The target is 2-amino-4-hydroxy-6-hydroxymethyldihydropteridine pyrophosphokinase from Balneolales.

Target sequence: MAQVVVALGSNLGDRRAHLASAKAFLSTLSSTPVAASAIYETEPVGEISTRTYFNAVCSFRTDLPPFSLLEQLKMYENHHGRDAEAPRWSNRTIDLDIIDYDRMVIARQRLHVPHPEYSKRLFVLCPLQEIHPDWTDLRTGRTIDEMITVSPKIEVFKTDLNW

Starting minibinder: MLEYIKEKILEFAKENGVKIKVREGEGNLTLFIKFDDDDVAAVWKKSPKIYAGSYFDNGEFKPFSSSSKEEMAEKVLKALELLKERR

All structures and binding effects described here are computed rather than measured.

## Trial 1: Three phenylalanines

The binder receives Phe32→Leu, Phe56→Tyr and Phe61→Leu. Its Phe32 rests against target Glu71 and Gln72, Phe56 against target Met75, Tyr76 and His79, and Phe61 against target Phe25, Thr28 and Tyr76.

Modeling suggests that the binder loses much of its affinity. No reliable pose emerges, so blame cannot be assigned, though trading two rings for smaller leucines may leave gaps.

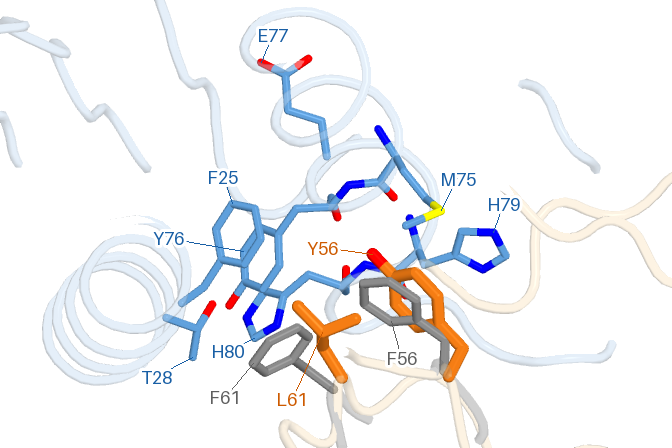
Binder Phe56→Tyr and Phe61→Leu are overlaid on the earlier pose near target Phe25, Tyr76 and His79, with old side chains gray, new ones orange and target residues blue. Each close-up shows one of several predicted models, with close polar atoms joined by dashes; a bond that most other predictions lack is treated as absent in the text.

## Trial 2: Positions 26, 39 and 56

The starting design, still the incumbent (the best so far), receives Glu26→Lys, Asp39→Asn and Phe56→Lys. Binder Glu26 touches target Pro65 and Phe67 and hydrogen-bonds to Phe67's backbone. Binder Asp39, like Phe56, meets target Met75 and His79.

With these replacements, binding would be expected to suffer severely. The pose is uncertain, but lysine cannot accept a hydrogen bond as glutamate does, and its charge may sit poorly where a ring was packed.

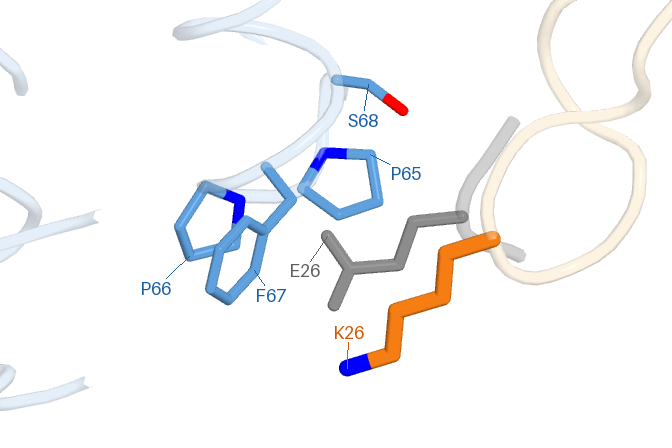
Binder Glu26→Lys is overlaid on the earlier pose beside target Pro65, Phe67 and Ser68.

## Trial 3: Positions 23, 26 and 56

Arg23→Met, Glu26→Arg and Phe56→Leu revisit two of those binder positions and add Arg23, which forms a salt bridge with target Glu71.

In this binder, the combination sharply reduces predicted binding and gives no dependable pose. Methionine cannot keep the charge pair, although any of the three replacements could be responsible.

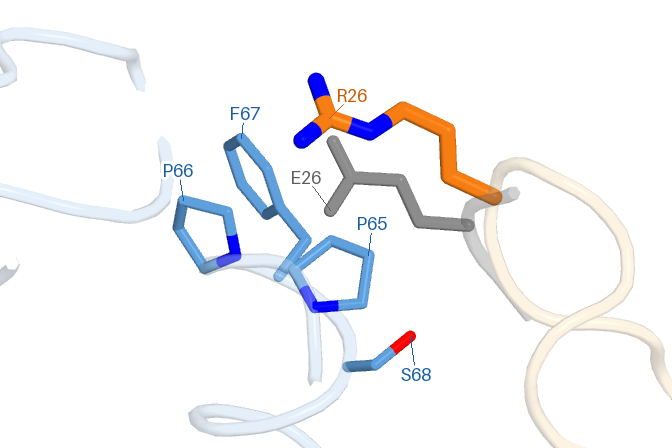
Binder Glu26→Arg is superimposed on the earlier pose near target Pro65, Phe67 and Ser68.

## Trial 4: Position 61

Phe61→Leu now comes alone, replacing the binder ring that spans target Phe25, Thr28 and Tyr76.

Modeling suggests that the binder loses affinity. Of those partners, leucine keeps only Phe25, so it probably lacks the ring's reach. Elsewhere, binder Asp38 gains a hydrogen bond to target His79, while binder Asp39 leaves target Met75 and binder Lys46 loses its bond to target Ser27.

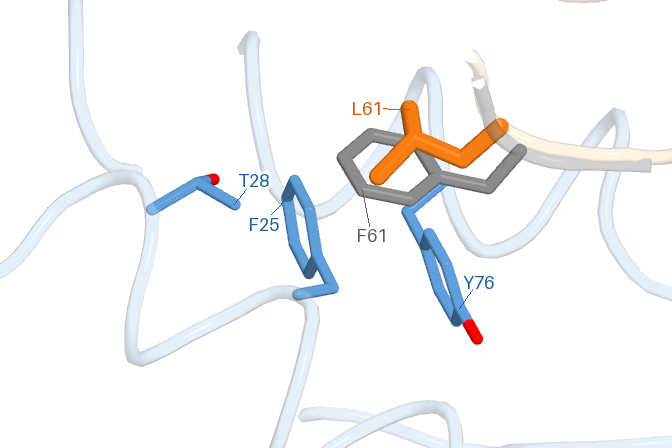
Binder Phe61→Leu is shown with target Phe25, Thr28 and Tyr76.

## Trial 5: Positions 23, 26 and 32

Arg23→Lys, Glu26→Arg and Phe32→Leu alter the binder's salt bridge to target Glu71, its contact with target Phe67 and its packing against target Glu71 and Gln72.

If these were made, predicted binding would be badly compromised. No clear pose results. One possible cause is that arginine, a hydrogen-bond donor, cannot replace glutamate opposite a backbone amide NH.

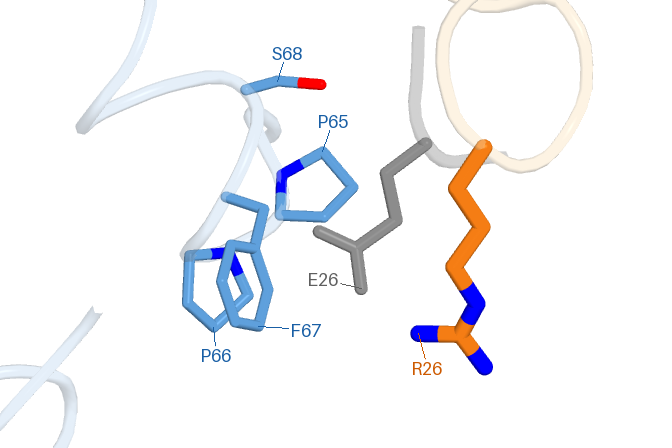
Binder Glu26→Arg is laid onto the earlier pose beside target Pro65, Phe67 and Ser68.

## Trial 6: Positions 48 and 54

The replacements are Pro48→Leu and Ser54→Tyr. Binder Pro48, in a loop, has no steady target contact, and Ser54, on a strand, only grazes target Met75.

In this binder, the pair boosts predicted binding, and both enter the incumbent. Tyr54 packs against target Phe25, Gln72 and Met75 and hydrogen-bonds to Gln72, while Leu48 finds no steady partner. Binder Lys46 gains a hydrogen bond to target Thr28, and binder Gly59 loses one to target Gly81. Tyrosine plausibly fills space that serine left empty while still offering a hydroxyl, but neither replacement is tested alone.

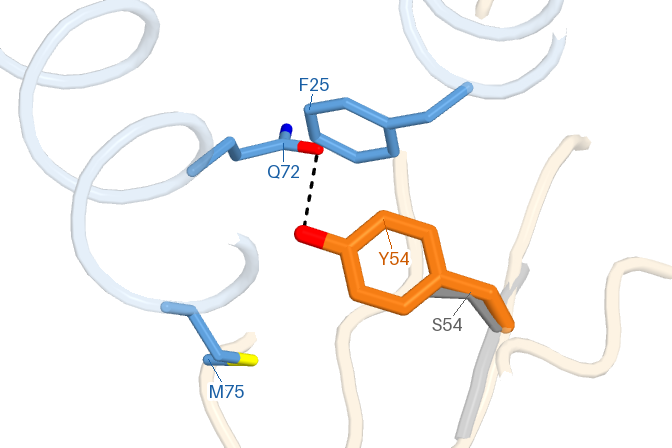
Binder Ser54→Tyr is shown with target Phe25, Gln72 and Met75.

## Trial 7: Positions 13, 29 and 79

The new incumbent receives Ala13→Ser, Leu29→Gln and Ala79→Val. Its Leu29 touches target Pro65, while both alanines lie in helices without steady target contact.

Modeling suggests a large loss of affinity. Gln29 still touches target Pro65, and binder Gly59 regains its bond to target Gly81, so the contacts do not explain the result. The helix replacements might disturb the binder's own fold.

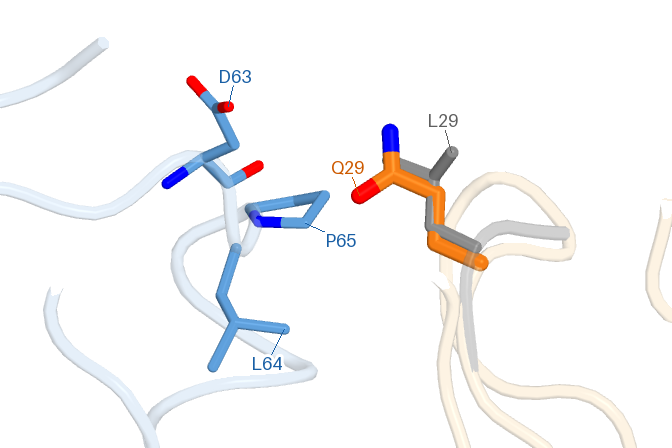
Binder Leu29→Gln is shown with target Asp63, Leu64 and Pro65.

## Trial 8: Positions 26, 32 and 40

Next come Glu26→Leu, Phe32→Ser and Val40→Asn. Binder Glu26 bonds to target Phe67, Phe32 now covers target Glu71, Gln72 and Met75, and Val40 brushes target His79.

With these changes, binding would be expected to weaken greatly. The variant cannot be placed reliably, perhaps because it gives up both a hydrogen-bond acceptor at 26 and a broad packing surface at 32.

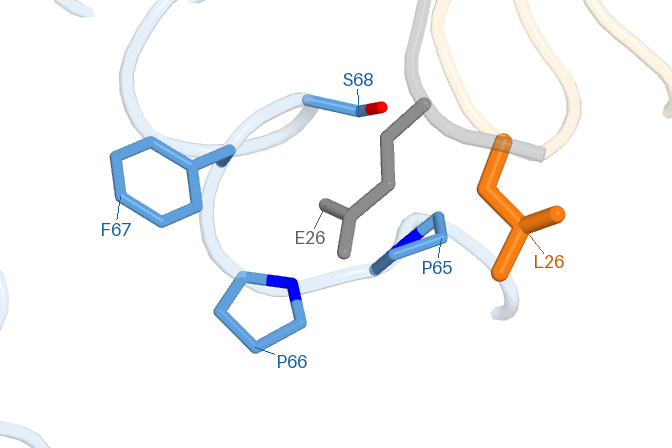
Binder Glu26→Leu is shown with target Pro65, Phe67 and Ser68.

## Trial 9: Positions 29, 37 and 41

Leu29→Phe, Asp37→Tyr and Ala41→Leu enlarge three binder side chains. Leu29 rests on target Pro65, Asp37 has no steady target partner, and Ala41 skims target Met75.

In this binder, the set reduces predicted binding. None of the larger residues finds a new partner. Binder Thr30 and Gly59 gain hydrogen bonds to target Gln72 and Gly81, but binder Glu26 slips off target Pro65. The added bulk may shift the fit without improving it.

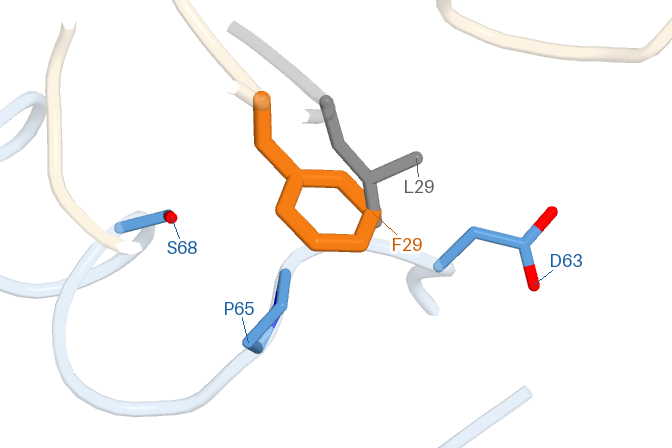
Binder Leu29→Phe is shown with target Asp63, Pro65 and Ser68.

## Trial 10: Positions 51 and 58

The binder receives Tyr51→Phe and Asn58→Asp. Tyr51 makes no lasting target contact, and Asn58 lightly touches target Arg82 and Ala84.

Modeling suggests that affinity falls. Phe51 remains without a partner, and Asp58 grazes only target Ala84, forming no salt bridge with Arg82 despite its new charge. These small differences leave the cause unclear.

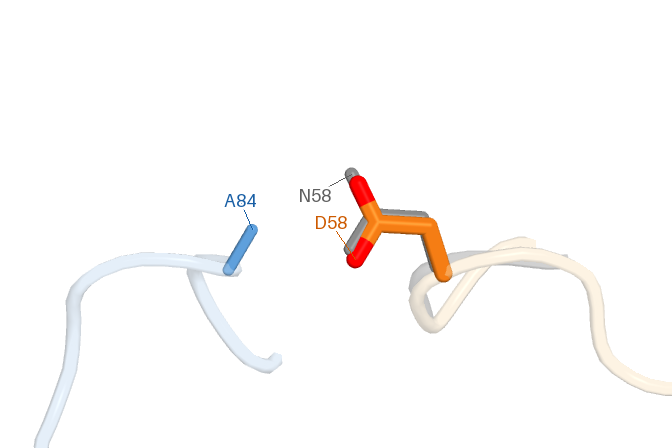
Binder Asn58→Asp is shown with target Ala84.

## Trial 11: Positions 39 and 61

Asp39→Met changes a binder residue beside target Met75 and His79, and Phe61→Asn replaces the ring against target Phe25, Thr28 and Tyr76.

If both were made, predicted binding would be severely compromised. There is no trustworthy pose. Since leucine already falls short at 61, small, polar asparagine probably suits this aromatic patch poorly, though Met39 may contribute.

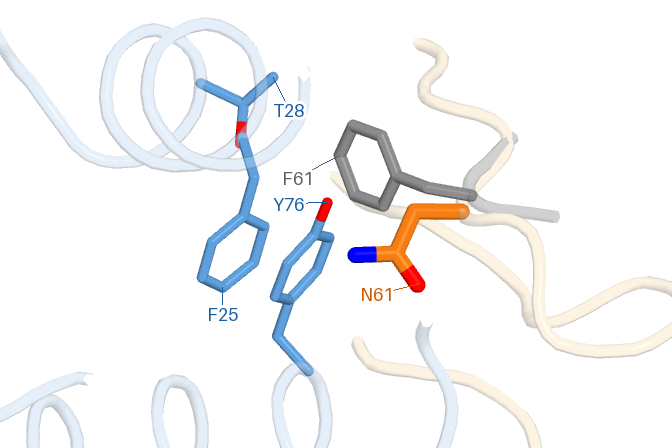
Binder Phe61→Asn is overlaid on the earlier pose near target Phe25, Thr28 and Tyr76.

## Trial 12: Positions 3 and 54

Glu3→Asp alters a binder helix residue with no steady target contact, and Tyr54→Pro replaces the ring against target Phe25, Gln72 and Met75.

In this binder, the pair greatly reduces predicted binding, leaving no settled pose. Proline is the likelier cause, since it lacks tyrosine's aromatic surface and hydroxyl and tends to disrupt strands.

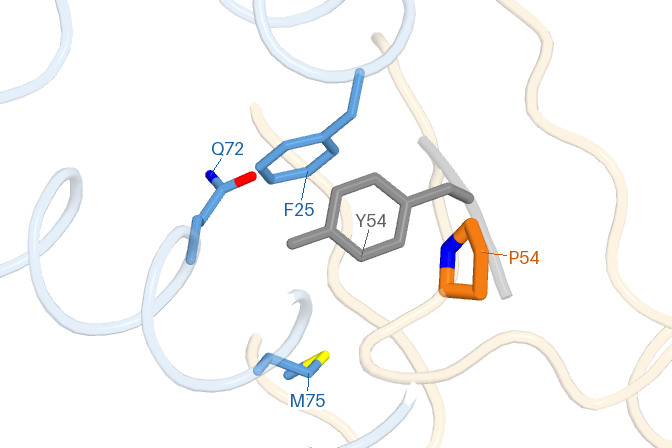
Binder Tyr54→Pro is laid onto the earlier pose near target Phe25, Gln72 and Met75.

## Trial 13: Position 42

Ala42→Val changes a binder strand residue that only just reaches target Gln72.

Modeling suggests that the binder gains affinity, and Val42 joins the incumbent. Valine itself makes no steady target contact. However, binder Leu29 moves from target Pro65 to Asp63 and Leu64, binder Asp39 bonds to target His79 through its side chain instead of its backbone, and binder Trp44 leaves target Leu29. Valine's branched side chain favors strands, so it may act indirectly by steadying the sheet.

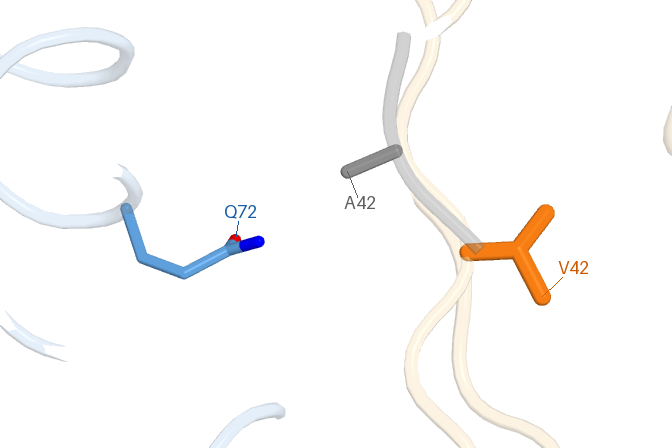
Binder Ala42→Val is shown with target Gln72.

## Trial 14: Positions 35, 39 and 68

The binder receives Phe35→Leu, Asp39→Glu and Ser68→Asn. Of these, only Asp39 steadily contacts the target, lying against Met75 and His79 and hydrogen-bonding to the latter.

With these replacements, binding would be expected to improve, and all three pass into the incumbent. Glu39 keeps the packing without the hydrogen bond, while Leu35 and Asn68 have no steady target partners. Binder Ala41 now presses on target Met75, and binder Ser47 bonds to target Ser31. A subtle reseating may explain the gain, but no single replacement can be credited.

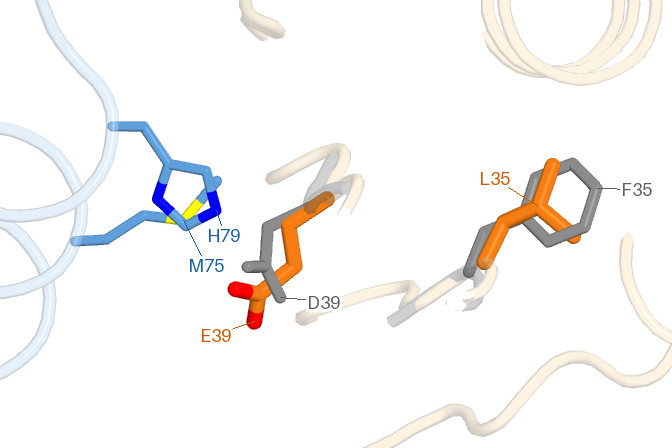
Binder Asp39→Glu and Phe35→Leu are shown with target Met75 and His79.

## Trial 15: Position 56

Phe56→Met replaces the binder ring that now lies against target Tyr76, His79 and His80.

In this binder, the replacement sharply reduces predicted binding, so the incumbent stands. Methionine touches the same residues, which suggests that shape matters: a flexible chain may fit among these target rings less well than a flat, rigid one.

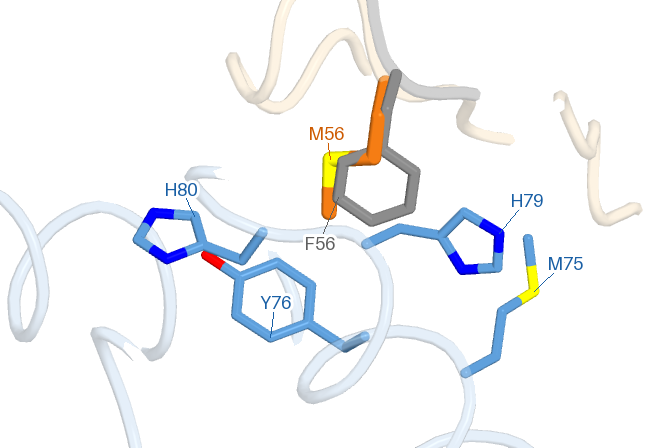
Binder Phe56→Met is shown with target Met75, Tyr76, His79 and His80.

## What this target wants

The best design overall comes from trial 14 and is predicted to bind far better than the start. It carries Phe35→Leu, Asp39→Glu, Ala42→Val, Pro48→Leu, Ser54→Tyr and Ser68→Asn.

Final sequence: MLEYIKEKILEFAKENGVKIKVREGEGNLTLFIKLDDDEVAVVWKKSLKIYAGYYFDNGEFKPFSSSNKEEMAEKVLKALELLKERR

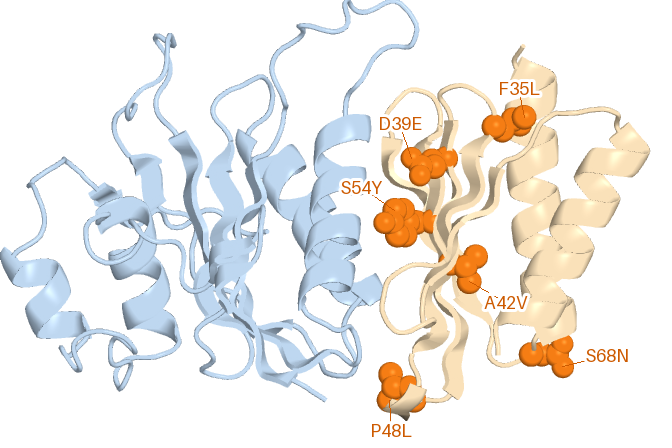
The final complex shows the target in pale blue and the binder in pale orange, with side chains that differ from the start as orange spheres.

The predictions favor aromatic side chains on the binder's strands, laid against the target's helices. The firmest evidence, from single replacements, supports binder Phe56 against target Tyr76, His79 and His80, and binder Phe61 against target Ala24, Phe25, Thr28 and Tyr76. Combined replacements also point to binder Tyr54 and Phe32 around target Gln72 and Met75.

Around this core, with less certainty, they favor binder Arg23 paired with target Glu71, binder Glu26 bonded to the backbone of target Phe67, leucine at 29 and glutamate at 39. Valine at 42 improves predicted binding without steady contact of its own.

They argue against shrinking the interface rings or exchanging them for flexible or small polar residues, removing or reversing the charge at binder position 26, and putting proline in the strand at 54.